# Designing a minibinder for a Planctomycetota nucleotidyltransferase domain

The target is a nucleotidyltransferase domain-containing protein from a Planctomycetota bacterium.

Target sequence: MQNISSVNELLNELKERLAATYGDRLDAVVLFGSEVRGDARADSDIDLLVVLRGPMDDYGIELERSLAAVYPVALRVERRVSVKLLGRRDYEQGDSPLVREVRRTGVAA

Starting binder: MEDKKELMEKALEIIEKLVESLPEDFDPRAAKAARNHLMDIVEGAIEKGASLEDVKKLLEIAFKHAAERHEELKRLLEQ

Folding the sequences together gives this model.
């Protein structure tokens, strides 16, 4: 019970920071991986999918921008926030292992 | 495969040099977070086919941003 509430607060803060960065381009922020499965260890990464609307001109620049946005949270909680970045089309139409896992087990903010 | 592995090894060397360039009194927690930040960027970029030149450019940008955010947070925590 307490872990779910803390996870929701963390996810909301991450979304707020990403929304400040991307504005209307931000389509979704989804937590997945060990944190959702309930087998996260104290030193486990926080796995986050960030979905953007519209064209993505430079993946590396957009990834850096996402990571910069979540960085203060990662520093405060002393855990690595691992970001996977996708365009909305790829998330809706893709069938990669990542997309399948996120659709199956992810918790959207 | 081996090209991405070799590129990752070169990128890790650059990341270590950047982290070593931080001042001796830089917060160790902030240094660890900066290293993780740089590693995440490199891993993601290489997965998407970035060249070594792309990786170097991204690392320069990311290191500057991490240093700027760490300095701001450091001042807030010390006050």
């Amino acid at each position: 019970m307490q872990n779910i509430s803390s996870v929701n607060e963390l996810l909301n803060e991450l979304k707020e920071r990403l929304a400040a960065t991307y504005g209307d381009r931000l389509d979704a922020v989804v937590l997945f991986g060990s944190e959702v499965r309930g087998d996260a260890r104290a030193d486990s990464d926080i796995d986050l999918l960030v979905v953007l609307r519209g064209p993505m001109d430079d993946y590396g620049i957009e990834l850096e921008r996402s990571l910069a946005a979540v960085y203060p949270v990662a520093l405060r909680v002393e855990r690595r926030v691992s970001v996977k970045l996708l365009g909305r089309r790829d998330y809706e139409q893709g069938d990669s292992p990542l997309v399948r896992e996120v659709r199956r087990t992810g918790v959207a903010a | 495969m081996e090209d991405k592995k070799e590129l990752m090894e070169k990128a890790l060397e650059i990341i270590e040099k950047l982290v070593e360039s931080l001042p001796e009194d830089f917060d160790p927690r902030a240094a660890k977070a900066a290293r993780n930040h740089l590693m995440d960027i490199v891993e993601g970029a290489i997965e998407k086919g970035a060249s070594l030149e792309d990786v170097k450019k991204l690392l320069e940008i990311a290191f500057k941003h991490a240093a700027e955010r760490h300095e701001e947070l450091k001042r807030l925590l010390e006050q």

All structures here, and the effects of all substitutions, come from computational prediction rather than measurement.

## The target's Glu64, Leu67 and charged loop residues

What happens with methionine in place of the binder's Ile41? The variant underperforms the starting design in silico. Ile41, in helix 2, rests against the target's Glu64 and Leu67. A longer, more flexible side chain may fit there less snugly, though the variant has no reliable pose to confirm this.

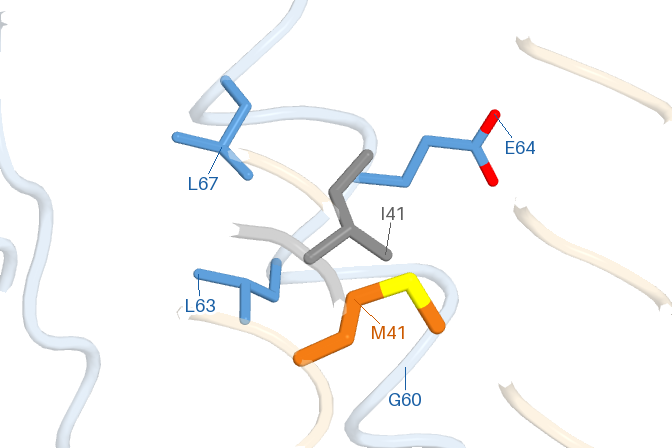
Methionine (orange) in place of Ile41 (gray), with the target's Gly60, Leu63, Glu64 and Leu67 in blue. In every panel, a dashed line is a polar contact in that particular model; the description keeps to bonds found in a majority of the models.

How does the binder fare with glutamate in place of Asp40 and leucine in place of Ala62? The pair is predicted to be damaging. Asp40 touches the target's Leu67 and forms a salt bridge with its Arg80, while Ala62, in helix 3, grazes its Glu64. Both side chains grow, but the variant's placement is uncertain and neither can be singled out.

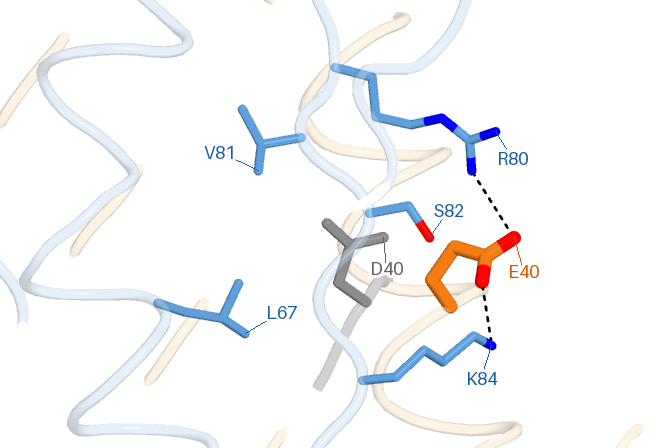
Glutamate in place of Asp40, near the target's Leu67, Arg80, Val81, Ser82 and Lys84.

What about leucine in place of the binder's Arg29, with valine in place of Ile61? This variant underperforms in silico. Leucine cannot form Arg29's salt bridge with the target's Glu78, and valine offers less surface than Ile61 to its Glu64. Either could matter, and no dependable pose emerges.

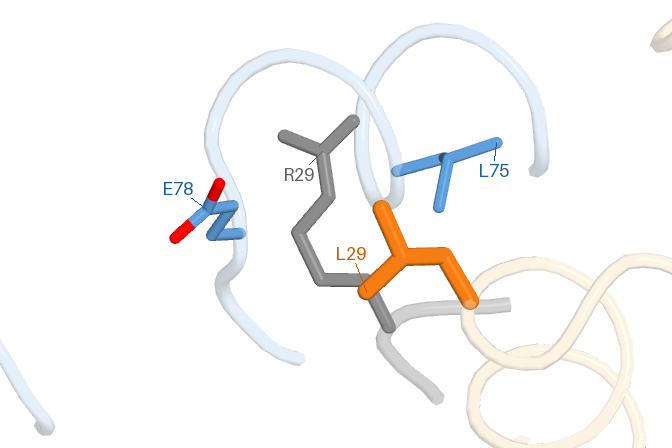
Leucine in place of Arg29, beside the target's Leu75 and Glu78.

And lysine in place of Arg29, alone? It is predicted to be tolerated, with about the same result as the incumbent, the best design so far. Lysine keeps a positive charge that could pair with the target's Glu78, but the pose is too uncertain to show whether it does.

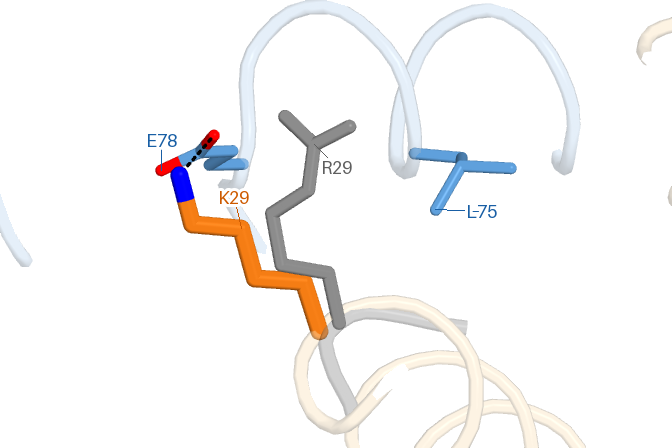
Lysine in place of Arg29, beside the target's Leu75 and Glu78.

What does leucine in place of the binder's Ala62 do by itself? It is predicted to be damaging. Alanine only brushes the target's Glu64, and leucine may crowd that spot, although the model cannot place the variant firmly. This substitution could account for the earlier pair's result, leaving glutamate at position 40 unjudged.

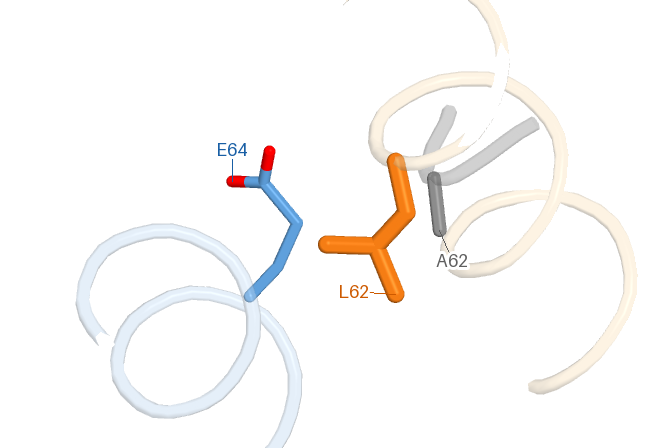
Leucine in place of Ala62, near the target's Glu64.

## Around the target's Tyr71 and along binder helix 2

How does asparagine in place of the binder's Arg69 compare? It outperforms the starting design in silico and becomes the incumbent. Arg69, in helix 3, hydrogen-bonds to the backbone of the target's Ala68 and leans on its Tyr71. Asparagine gives up that bond and lies against both Tyr71 and Pro72, suggesting that a compact side chain suits these two rings.

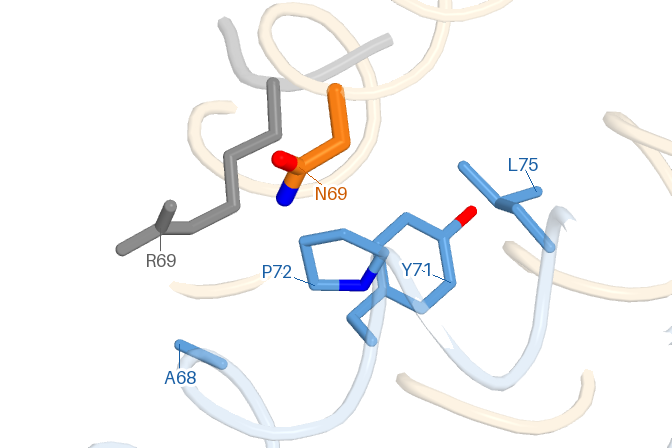
Asparagine in place of Arg69, with the target's Ala68, Tyr71, Pro72 and Leu75.

With Asn69 carried forward, what follows from phenylalanine in place of Ile41? It is predicted to be severely damaging, and no trustworthy pose results. As with methionine, the space beside the target's Glu64 and Leu67 seems to prefer isoleucine's short, branched shape.

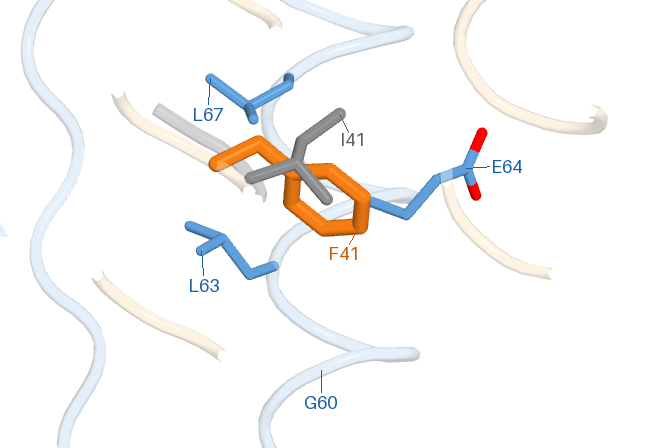
Phenylalanine in place of Ile41, with the target's Gly60, Leu63, Glu64 and Leu67.

What is the effect of glycine in place of the binder's Arg35? The variant underperforms in silico and docks ambiguously. Arg35 has no steady contact with the target, so contacts do not explain this. Glycine tends to destabilize helices and may loosen helix 2.

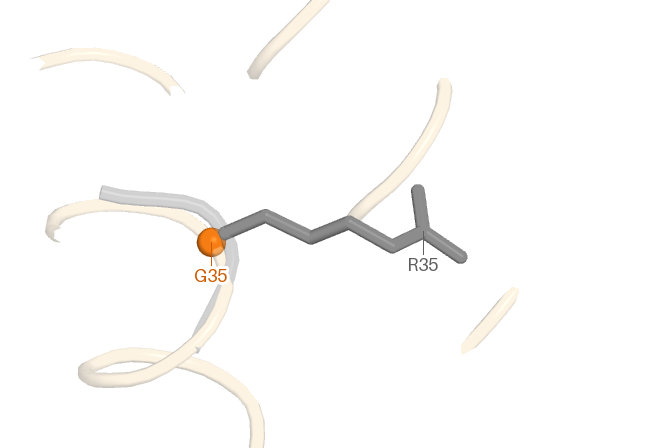
Glycine in place of Arg35, with no target residue close enough to draw.

What of aspartate in place of the binder's Glu43, with methionine in place of His70? Together they are predicted to be damaging. Glu43 forms a salt bridge with the target's Arg80, which the shorter aspartate might not reach, and His70 only skims its Leu75. With two substitutions and a doubtful pose, the cause stays open.

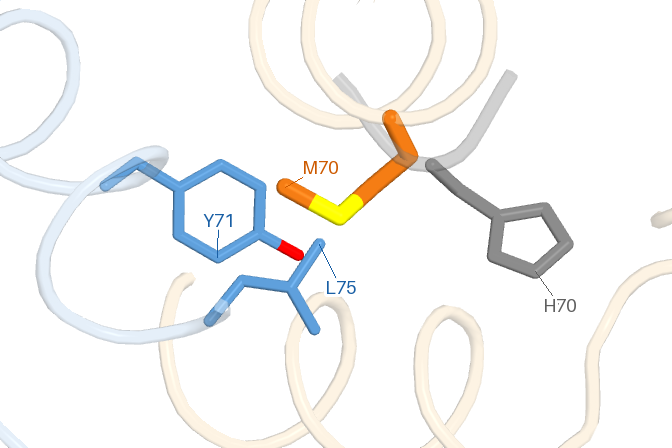
Methionine in place of His70, near the target's Tyr71 and Leu75.

How does glutamine in place of the binder's His37 perform? It underperforms badly in silico. The histidine ring sits against the target's Leu67, Ala68 and Tyr71. The variant has no credible pose, but a flexible polar chain is probably a poor match for this largely nonpolar patch.

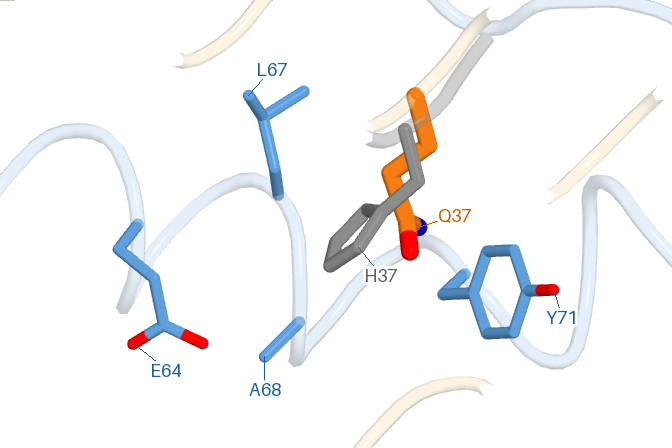
Glutamine in place of His37, overlaid on the earlier design's pose, with the target's Glu64, Leu67, Ala68 and Tyr71.

And phenylalanine in place of His37, with alanine in place of Leu22? The pair is predicted to be advantageous, and both enter the incumbent. Phe37 meets the same three target residues with a more hydrophobic ring, while binder position 22, in a loop, has no lasting target contact before or after. The binder's His70 gains a hydrogen bond to the target's Tyr71 and packing against Tyr71 and Leu75, while its Glu43 loses the bridge to Arg80. The ring is a plausible cause, but neither substitution is tested alone.

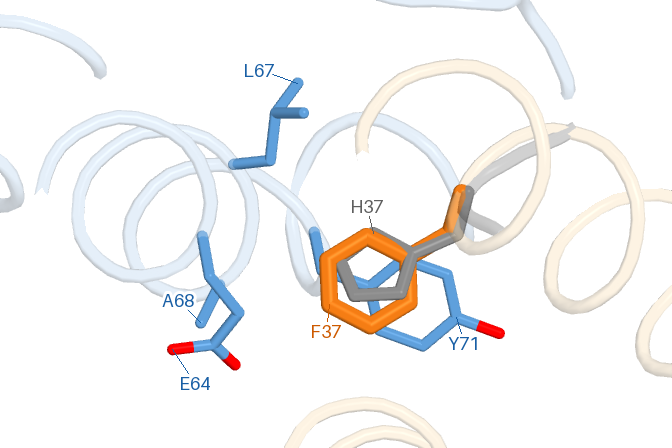
Phenylalanine in place of His37, with the target's Glu64, Leu67, Ala68 and Tyr71.

## Binder helix 3 and the edges of the interface

What comes of alanine in place of the binder's Ile61 and glycine in place of Ala66? The combination is predicted to be highly damaging, and its placement is unresolved. Ile61 contacts the target's Glu64, and Ala66 its Tyr71. Both substitutions remove packing surface and glycine may weaken helix 3, but their shares cannot be separated.

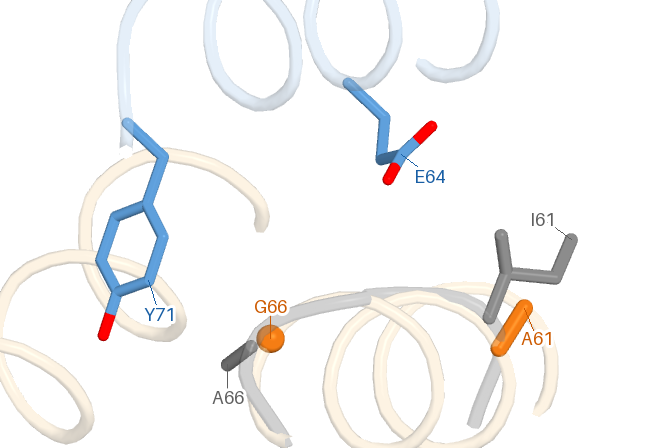
Alanine in place of Ile61 and glycine in place of Ala66, overlaid on the earlier design's pose, with the target's Glu64 and Tyr71.

What about histidine in place of the binder's Ala30, with valine in place of Leu58? The pair is predicted to be tolerated, and the incumbent stays. Ala30 only grazes the target's Tyr71 and Leu75, whereas histidine settles against Leu75. Valine trades Leu58's contacts with the target's Gly60 and Ile61 for one with Glu64. The effects may be small or may cancel.

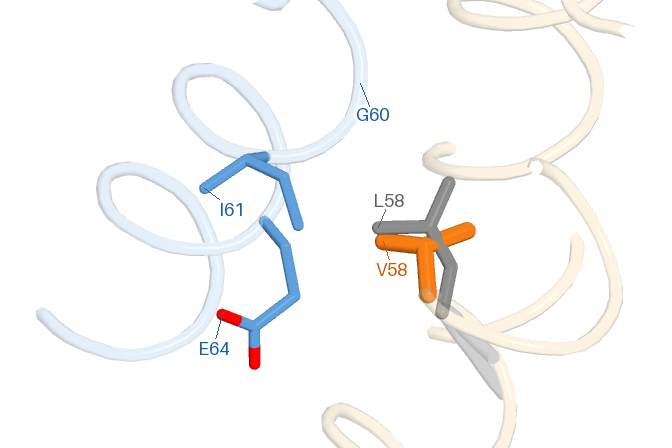
Valine in place of Leu58, with the target's Gly60, Ile61 and Glu64.

How does serine in place of the binder's Asp40 fare? It performs on par with the incumbent in silico and is not kept. Asp40's salt bridge to the target's Arg80 gives way to hydrogen bonds with Arg80 and the Val81 backbone, plus contact with Leu67. The binder's Glu43 and Glu47 gain salt bridges to the target's Arg80 and Lys84, respectively, which may compensate for the lost charge.

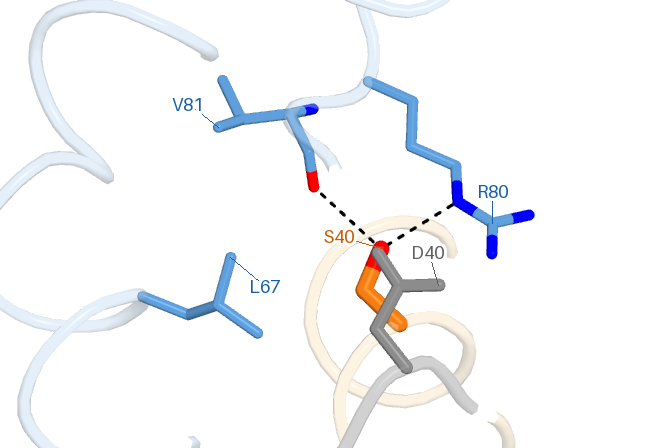
Serine in place of Asp40, with the target's Leu67, Arg80 and Val81.

## Along the target's helix from Glu64 to Leu75

What does glutamate in place of the binder's Ala30 do? It outperforms the incumbent by a wide margin in silico and replaces it. Glu30 rests on the target's Leu75, presumably through its nonpolar stem. The binder's Arg29 now reaches Leu75 too, and its Glu43 regains the bridge to Arg80, while Ala34's backbone and His70 lose their hydrogen bonds to the target's Tyr71. His30 also reached Leu75, in a pair that brought no gain, so the wider rearrangement may matter more than that contact alone.

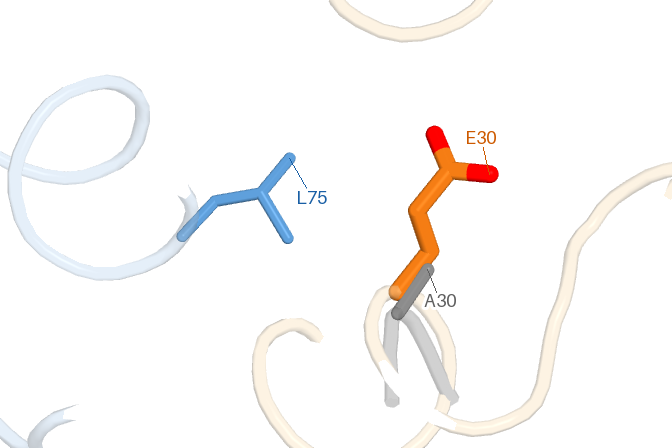
Glutamate in place of Ala30, beside the target's Leu75.

With Glu30 present, how does phenylalanine in place of Ile41 compare? It again underperforms heavily in silico, without a convincing pose. The same result in two backgrounds suggests that the ring fits poorly beside the target's Glu64 and Leu67.

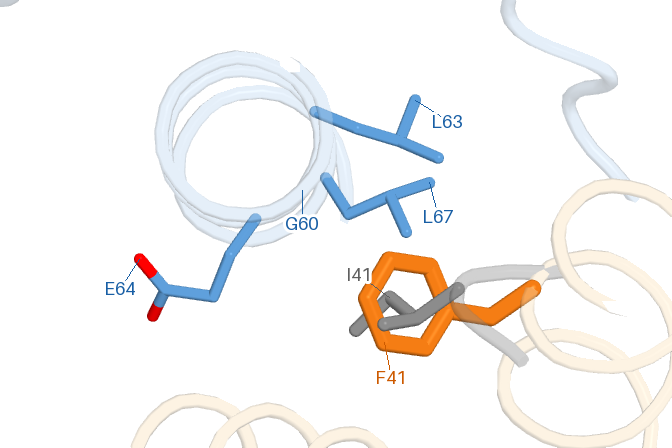
Phenylalanine in place of Ile41, near the target's Gly60, Leu63, Glu64 and Leu67.

What happens with leucine in place of the binder's Met39 and glutamine in place of His70? The pair is predicted to be very damaging. Neither original residue holds a steady target contact in the incumbent. Leu39 brushes the target's Arg80, and both Gln70 and the binder's Ala34 backbone hydrogen-bond to its Tyr71. However, the binder's Arg29 and Ala33 come away from the target's Leu75. That loss may outweigh the new bonds, though neither substitution is isolated.

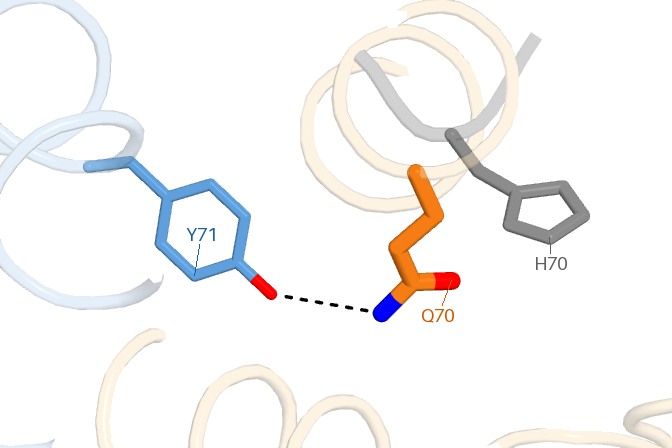
Glutamine in place of His70, near the target's Tyr71.

## What this target wants from a binder

The best design carries Ala22, Glu30, Phe37 and Asn69. It far outperforms the start in silico, and its interface is predicted with confidence.

Final binder: MEDKKELMEKALEIIEKLVESAPEDFDPREAKAARNFLMDIVEGAIEKGASLEDVKKLLEIAFKHAAENHEELKRLLEQ

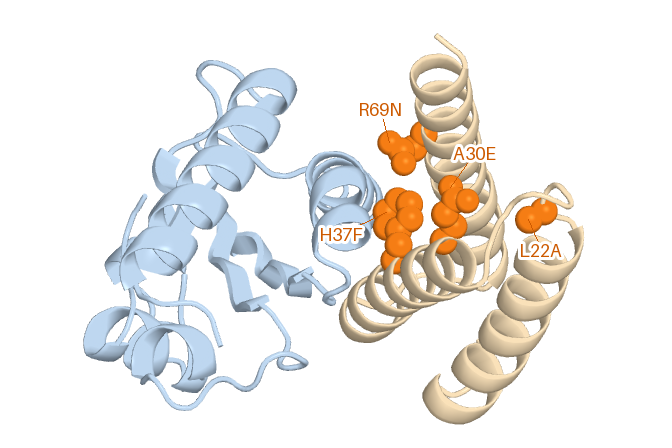
The final complex, with the target pale blue, the binder pale orange and the side chains that differ from the start as orange spheres.

The predictions favor close packing along the target's helix from Glu64 to Leu75. On the binder, that means a ring at position 37 over the target's Leu67, Ala68 and Tyr71, isoleucine at 41, and compact asparagine at 69 against Tyr71 and Pro72. Glutamate is favored at binder position 30, where it joins Arg29 and Ala33 around the target's Leu75. Extra hydrogen bonds to Tyr71 do not reliably improve the predictions.

At the edges, the best model matches the target's charges: binder Arg29 pairs with Glu78, and binder Asp40 and Glu43 with Arg80. Lysine at 29 and serine at 40 appear tolerated.

The predictions disfavor methionine or phenylalanine at binder position 41, leucine at 62, glutamine at 37 and glycine at 35. They also lean toward keeping the binder's Ile61, Ala66 and His70, although that evidence comes only from paired substitutions.